# Designing a minibinder against a bacterial LPS biosynthesis protein

A histidine, its ring able both to stack and to hydrogen-bond, marked one end of the site on this bacterial LPS biosynthesis protein. From there a helix ran toward an acidic tail. The binder was a helical, 93-residue miniprotein. All structures and outcomes here were computed, not measured.

Target, possibly one domain of the protein: MKIDNNELELESMEMFRCGDKKRAHELEDEFIRQFRESKRNREDHCSCPVATCKHHGRCMECVAIHRGHRDHLPNCLHDMVNEKLRKIVSVTESSLNEFKP

Starting binder: GLKGIKVSKKEKIYLEKKVKKIEAILRLHFGGKNPSAEGIAESINIVVEAVAEKQPRMAKLLRYYVIDYLKENKLYSKEIVEELEKIILKDFN

Structure prediction before any mutation:
């Protein structure tokens, strides 16, 4: 089962933005149903590139450790955070008129 | 690293400020760990590509400034920085 950019969760978030909360919750419930079925089938949902980590697939342990040290984010969040950083950085860095000849 | 390139005091301050922003992004994801060179390059390019939209000369200089900074501060291993240099400077070799 695909977690990152899952079509059900993407549509659910669009329905929340449009104010159709009932449909949004229906889509979220179906995503969770599929996720639970996928876990029962022993699919690996941890996308961390460090597959040998002793916390692999144990998201609550991983989150607790990262909250504890506050040094950096879990690896599986890098792509999402980078997408958001590109948008922020694009706004702040595109106005560089001060260096024109 | 920036042999024969004249950089004004104002340009140097600007570049150093962008290097600090890049370091903050690197620490957001990796902390003091040794990530892959590809992961580091992706983080560097978030800032470099935004600068390049209107200031391609400054984006080129920023790539050299970041590499020199990483060689000096030893945040990552020599092997990772050498691989990274090949990735982000390959168009300028």
């Amino acid at each position: 089962m695909k977690i990152d950019n899952n079509e059900l969760e993407l549509e659910s978030m669009e329905m929340f933005r449009c104010g159709d909360k009932k449909r949004a919750h229906e889509l979220e419930d179906e995503f969770i149903r599929q996720f639970r079925e996928s876990k029962r089938n022993r699919e690996d949902h941890c996308s961390c590139p460090v597959a040998t980590c002793k916390h692999h697939g144990r998201c609550m342990e991983c989150v607790a450790i990262h909250r504890g040290h506050r040094d950096h984010l879990p690896n599986c969040l890098h792509d999402m955070v980078n997408e958001k950083l590109r948008k922020i950085v694009s706004v702040t860095e595109s106005s560089l008129n001060e260096f024109k000849p | 690293g920036l042999k024969g390139i004249k950089v004004s005091k104002k340009e140097k301050i600007y570049l150093e400020k962008k290097v600090k922003k890049i370091e903050a992004i690197l620490r957001l994801h990796f902390g003091g760990k040794n990530p892959s060179a590809e992961g580091i390059a992706e983080s560097i390019n978030i800032v470099v590509e935004a600068v390049a939209e209107k200031q391609p000369r400054m984006a080129k200089l920023l790539r050299y400034y970041v590499i020199d900074y990483l060689k000096e501060n030893k945040l990552y291993s020599k092997e990772i920085v050498e691989e990274l240099e090949k990735i982000i400077l390959k168009d300028f070799n």

That histidine, the target's His78, initially lay against binder His29 and Phe30. Binder Ile46 covered Leu85 and Val89 on the target helix, while binder Lys18 and Lys21 paired with target Glu93. Each variant was built on the current lead, the best design up to that point, and compared with it.

1. Under F30K, predicted affinity for the target went down. Phe30, in the binder's first helix, had rested against target His78, and the lysine variant could not be placed with confidence. A flexible, charged chain was probably a poor substitute for an aromatic ring there. The starting design remained the current lead.

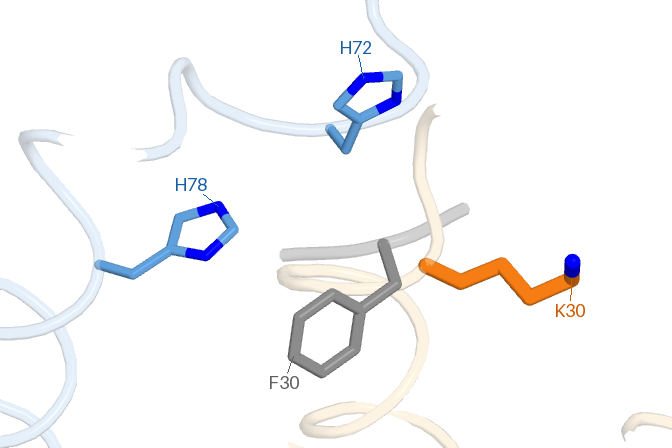
F30K with target His72 and His78; in close-ups, old side chains are gray, new ones orange and target residues blue. The close-ups each come from a single predicted structure, whose polar contacts are dashed; some don't hold up in repeat predictions, and the text doesn't count them.

2. When K17I, K18R and Q55S were introduced, predicted binding improved. In the first helix, Arg18 kept the lysine's salt bridge to target Glu93, and neither residue at 17 made steady contact. Loop residue Ser55 gave up glutamine's contact with target Leu96, and binder Glu11 left target Phe99. These contacts did not explain the gain. All three mutations were carried forward.

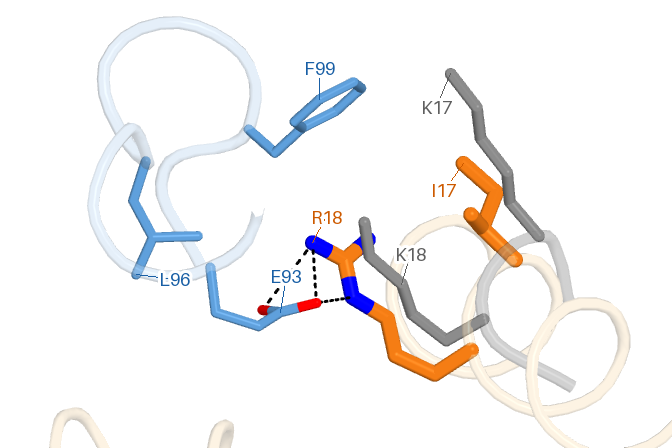
K18R and K17I with target Glu93, Leu96 and Phe99.

3. The short version for R18K, K21N, E42Y and K54L: likely much worse binding. No reliable pose emerged. Binder Arg18 and Lys21 had formed salt bridges to target Glu93, and Glu42 to target Arg86, while Lys54 had only grazed the target. Removing charged partners may have hurt, but no mutation was isolated. The current lead stayed.

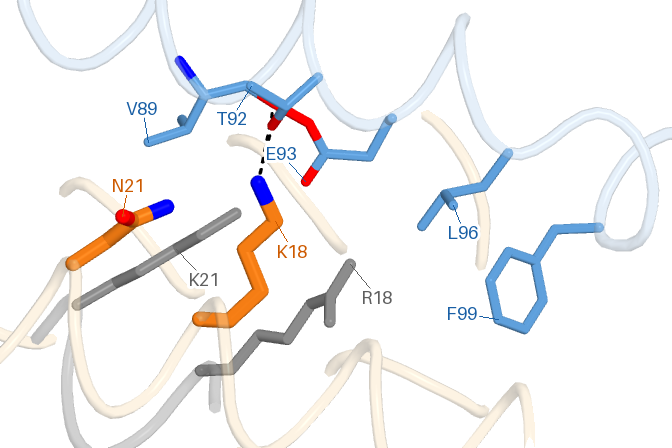
R18K and K21N with target Val89, Thr92, Glu93, Leu96 and Phe99.

4. Under I13E and Y14H, predicted affinity rose. Tyr14, in the first helix, had merely brushed target Glu93 and Phe99; His14 lay against target Glu98 and hydrogen-bonded to it. Binder Arg18 also gained a salt bridge to Glu98, while position 13 stayed out of steady contact. Engaging the acidic tail plausibly helped, and the pair entered the current lead.

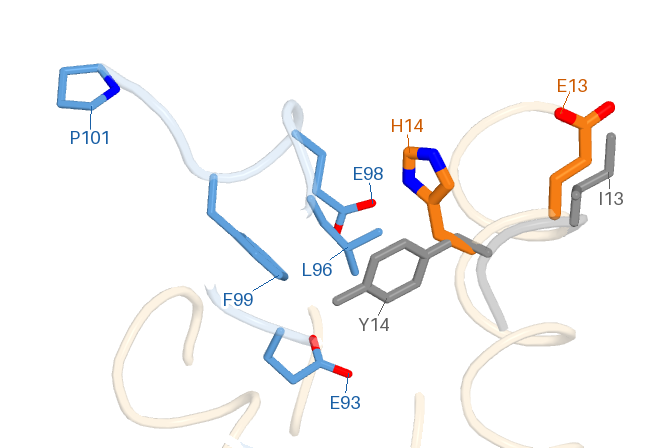
Y14H and I13E with target Glu93, Leu96, Glu98 and Phe99.

5. With K21R, E42D and V47L, predicted binding declined sharply, leaving the pose uncertain. Binder Lys21 had bonded to target Thr92 and Glu93. In the second helix, Glu42 had sat near the like-charged target Asp79, and Val47 had skimmed target Val89. Even these conservative swaps altered reach and shape, which perhaps spoiled the fit. None was kept.

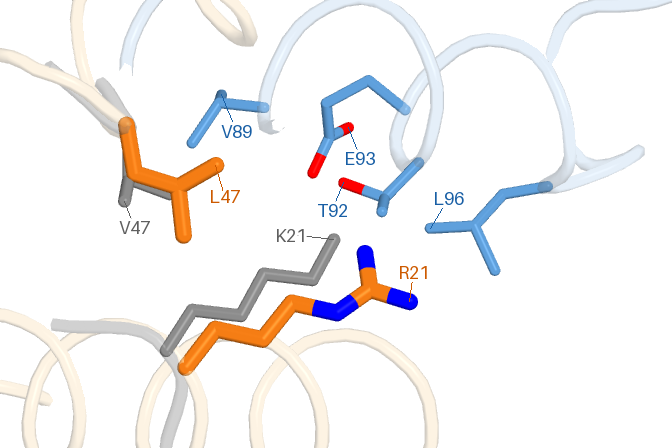
K21R and V47L with target Val89, Thr92, Glu93 and Leu96.

6. For R27A, G31N, E42Q and I46L, the forecast was far weaker binding, with no dependable pose. Binder Arg27 and Gly31 had lightly touched target Asp71 and His72, and Ile46 had nestled among target Asn82, Leu85, Arg86 and Val89. Any relief from neutralizing Glu42 near Asp79 was apparently outweighed, perhaps by leucine's different branching or the loss of a flexible loop glycine. The variant was dropped.

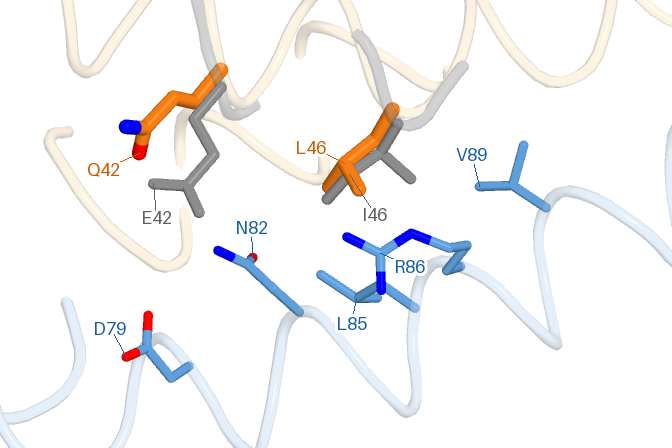
I46L and E42Q with target Asp79, Asn82, Leu85, Arg86 and Val89.

7. Under L28P, predicted affinity fell steeply. Binder Leu28 had contacted target Leu73 and Leu85 and shared a backbone hydrogen bond with Leu73. Proline lacks an amide hydrogen and distorts helices, so it probably upset both backbone and packing, though the new pose was too uncertain to show this. Leucine stayed.

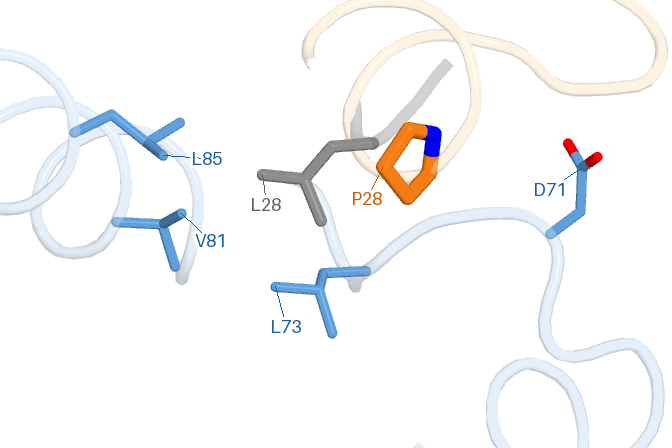
L28P with target Asp71, Leu73, Val81 and Leu85.

8. When R27V, L28M, F30L and K54A were introduced, modelled binding became much worse, and no convincing pose was found. Binder Arg27 had been peripheral, but Leu28 had met target Leu73 and Leu85, Phe30 target His78, and Lys54 target Ser94 and Phe99. Positions 28 and 30 remained hydrophobic, hinting that shape mattered too, although the other mutations clouded that inference. The current lead held.

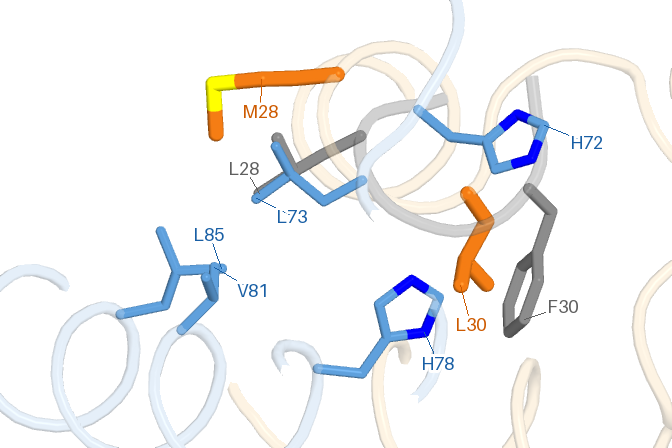
L28M and F30L with target His72, Leu73, His78, Val81 and Leu85.

9. The short version for H14R, H29L and I46M: likely worse binding. Binder Arg14 formed a salt bridge with target Glu98, and Met46 kept isoleucine's neighbors. Leu29 retained the backbone bond to target His78 and contact with His78 and Val81, but lost histidine's side-chain hydrogen bonds to His78 and Asn82. Binder Lys54 also left target Ser94. The missing hydrogen bonds were a plausible cause, and the set was discarded.

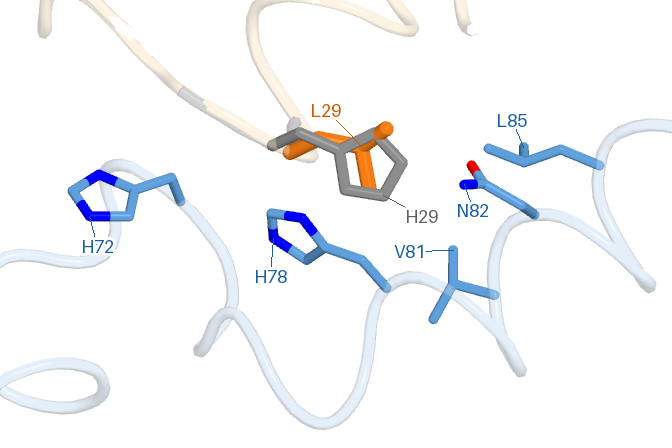
H29L with target His72, His78, Val81, Asn82 and Leu85.

10. Under R18Y, A41E, I46M and M58L, expected affinity dropped greatly, and the pose was unresolved. Binder Arg18 had bridged target Glu93 and Glu98, a job neutral tyrosine cannot do. Ile46 had lain against the target helix and Met58, in the third helix, against target Phe99; Ala41 had no steady partner. The lost charge was a likely but unproven culprit. Nothing carried forward.

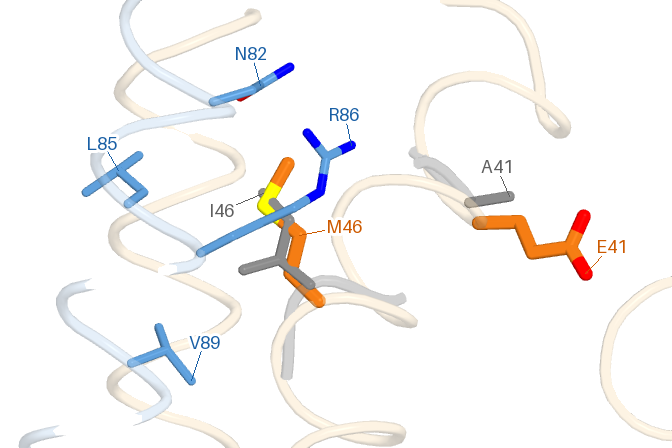
I46M and A41E with target Asn82, Leu85, Arg86 and Val89.

11. With H29L and Y76F, predicted binding declined. Binder Leu29 again lacked the side-chain hydrogen bonds to target His78 and Asn82, and loop position 76 made no steady contact either way. Binder Ser43 picked up a bond to Asn82, but Gly32 and Lys33 let go of target Asp71 and His72. This second decline with Leu29 suggested that histidine's polar ring mattered. The current lead stood.

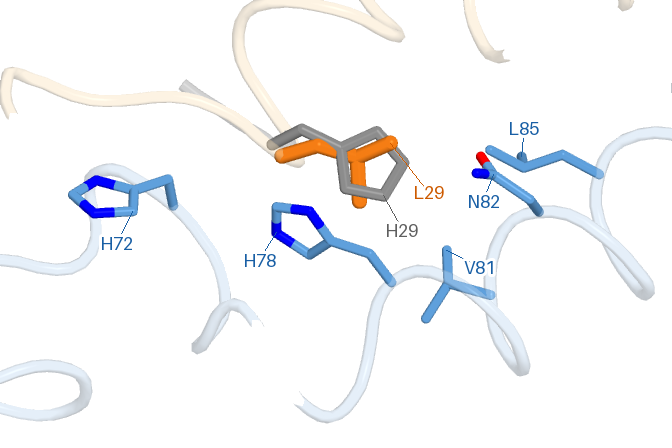
H29L with target His72, His78, Val81, Asn82 and Leu85.

12. For K21Q, R27P and K33M, the prediction was much poorer binding, without a trustworthy pose. Glutamine could not reproduce binder Lys21's salt bridge to target Glu93, and proline in place of the peripheral Arg27 risked bending the first helix. Loop residue Lys33 had leaned on target His72. Any of these might have contributed, and all were left behind.

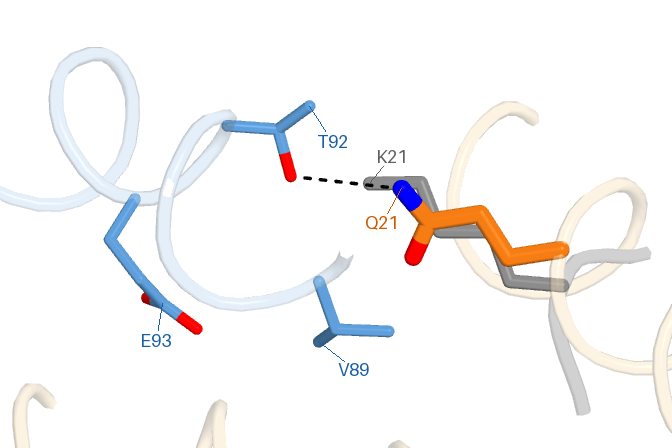
K21Q with target Val89, Thr92 and Glu93.

13. Under R18K, L28A, F30L and K33E, predicted affinity plunged, and the binder's placement was unclear. Lysine may have spanned target Glu93 and Glu98 less well than arginine's broad guanidinium group. The other mutations shrank the binder side chains facing target Leu73 and His78 and reversed the charge beside target His72. Their effects could not be separated, and the current lead remained.

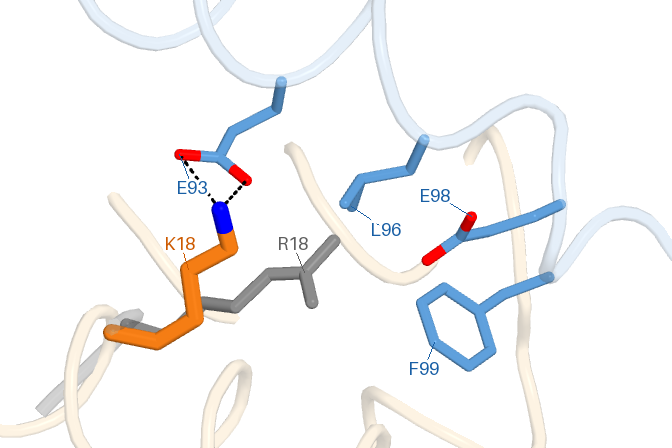
R18K with target Glu93, Leu96, Glu98 and Phe99.

14. When E53K, P56K, Y64L and Y76F were introduced, predicted binding improved. None of these positions, spread over the second and third helices and a loop, steadily touched the target before or after. Elsewhere, binder Ile17 and Arg18 gained contact with target Leu96, and Lys54 traded target Ser94 for a salt bridge to Glu93, while His14 lost its packing against Glu98. Added positive charge or a subtly shifted scaffold may have helped. All four joined the current lead.

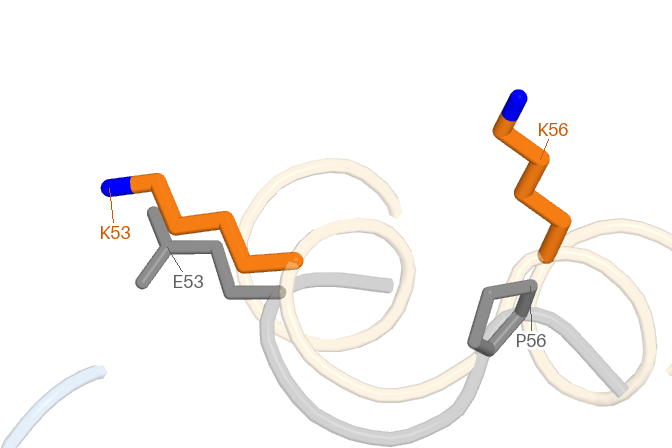
E53K and P56K, with no target residue near enough to draw.

15. The short version for I17V, R27Y, H29F and G32D: likely far worse binding, with the pose in doubt. Binder Ile17 had touched target Leu96, Arg27 had been marginal, and Gly32 had made a backbone bond to target Asp71. Phenylalanine could not supply His29's side-chain hydrogen bonds, and Asp32 may have repelled Asp71. The variant was set aside.

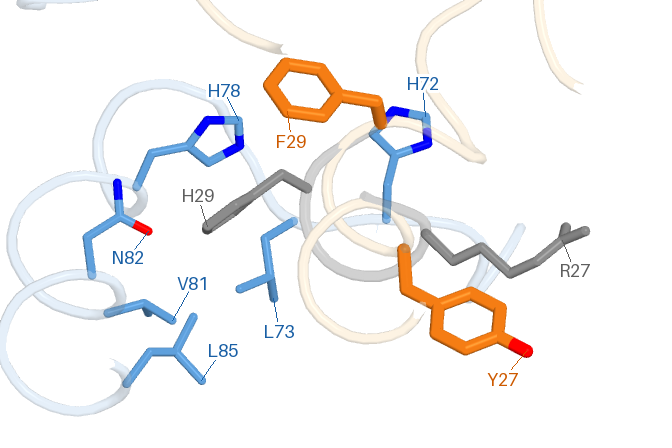
H29F and R27Y, laid onto the earlier pose, with target His72, Leu73, His78, Val81 and Asn82.

16. Under A41E, predicted affinity went up. Neither alanine nor glutamate at this second-helix position made steady target contact, so the interface offered no direct explanation. The result did suggest that A41E had not driven the decline in variant 10. It was kept.

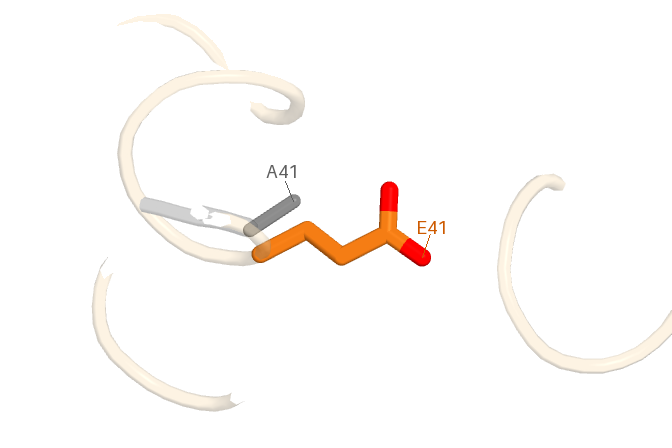
A41E, with no target residue near enough to draw.

Variant 16 was the best overall, predicted to bind far better than the start and with a confidently modelled interface. It carried I13E, Y14H, K17I, K18R, A41E, E53K, Q55S, P56K, Y64L and Y76F.

Final binder: GLKGIKVSKKEKEHLEIRVKKIEAILRLHFGGKNPSAEGIEESINIVVEAVAKKSKRMAKLLRLYVIDYLKENKLFSKEIVEELEKIILKDFN

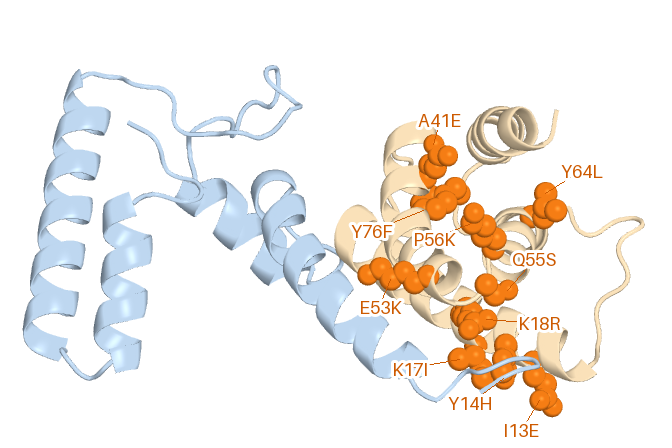
The final complex, with the target pale blue, the binder pale orange and side chains that differ from the start as orange spheres.

At the histidine end of the site, the predictions favored binder Leu28 against target Leu73, a hydrogen-bonding His29 for target His78 and Asn82, and an aromatic Phe30 beside His78. Binder Gly32 and Lys33 met the neighboring target loop. Along the target helix, they favored hydrophobic Ile25, Ile46 and Val47 covering Leu85 and Val89. At the acidic end, they favored positive Arg18, Lys21 and Lys54 around target Glu93, with Arg18 and a polar His14 reaching Glu98 and a nonpolar Ile17 against Leu96.

The clearest things to avoid were proline at binder position 28 and lysine at 30, each tested alone. Nonpolar replacements for His29, removal of charge at 18 or 21, and substitutions for Ile46 also accompanied weaker predicted binding, though only in combination with other mutations.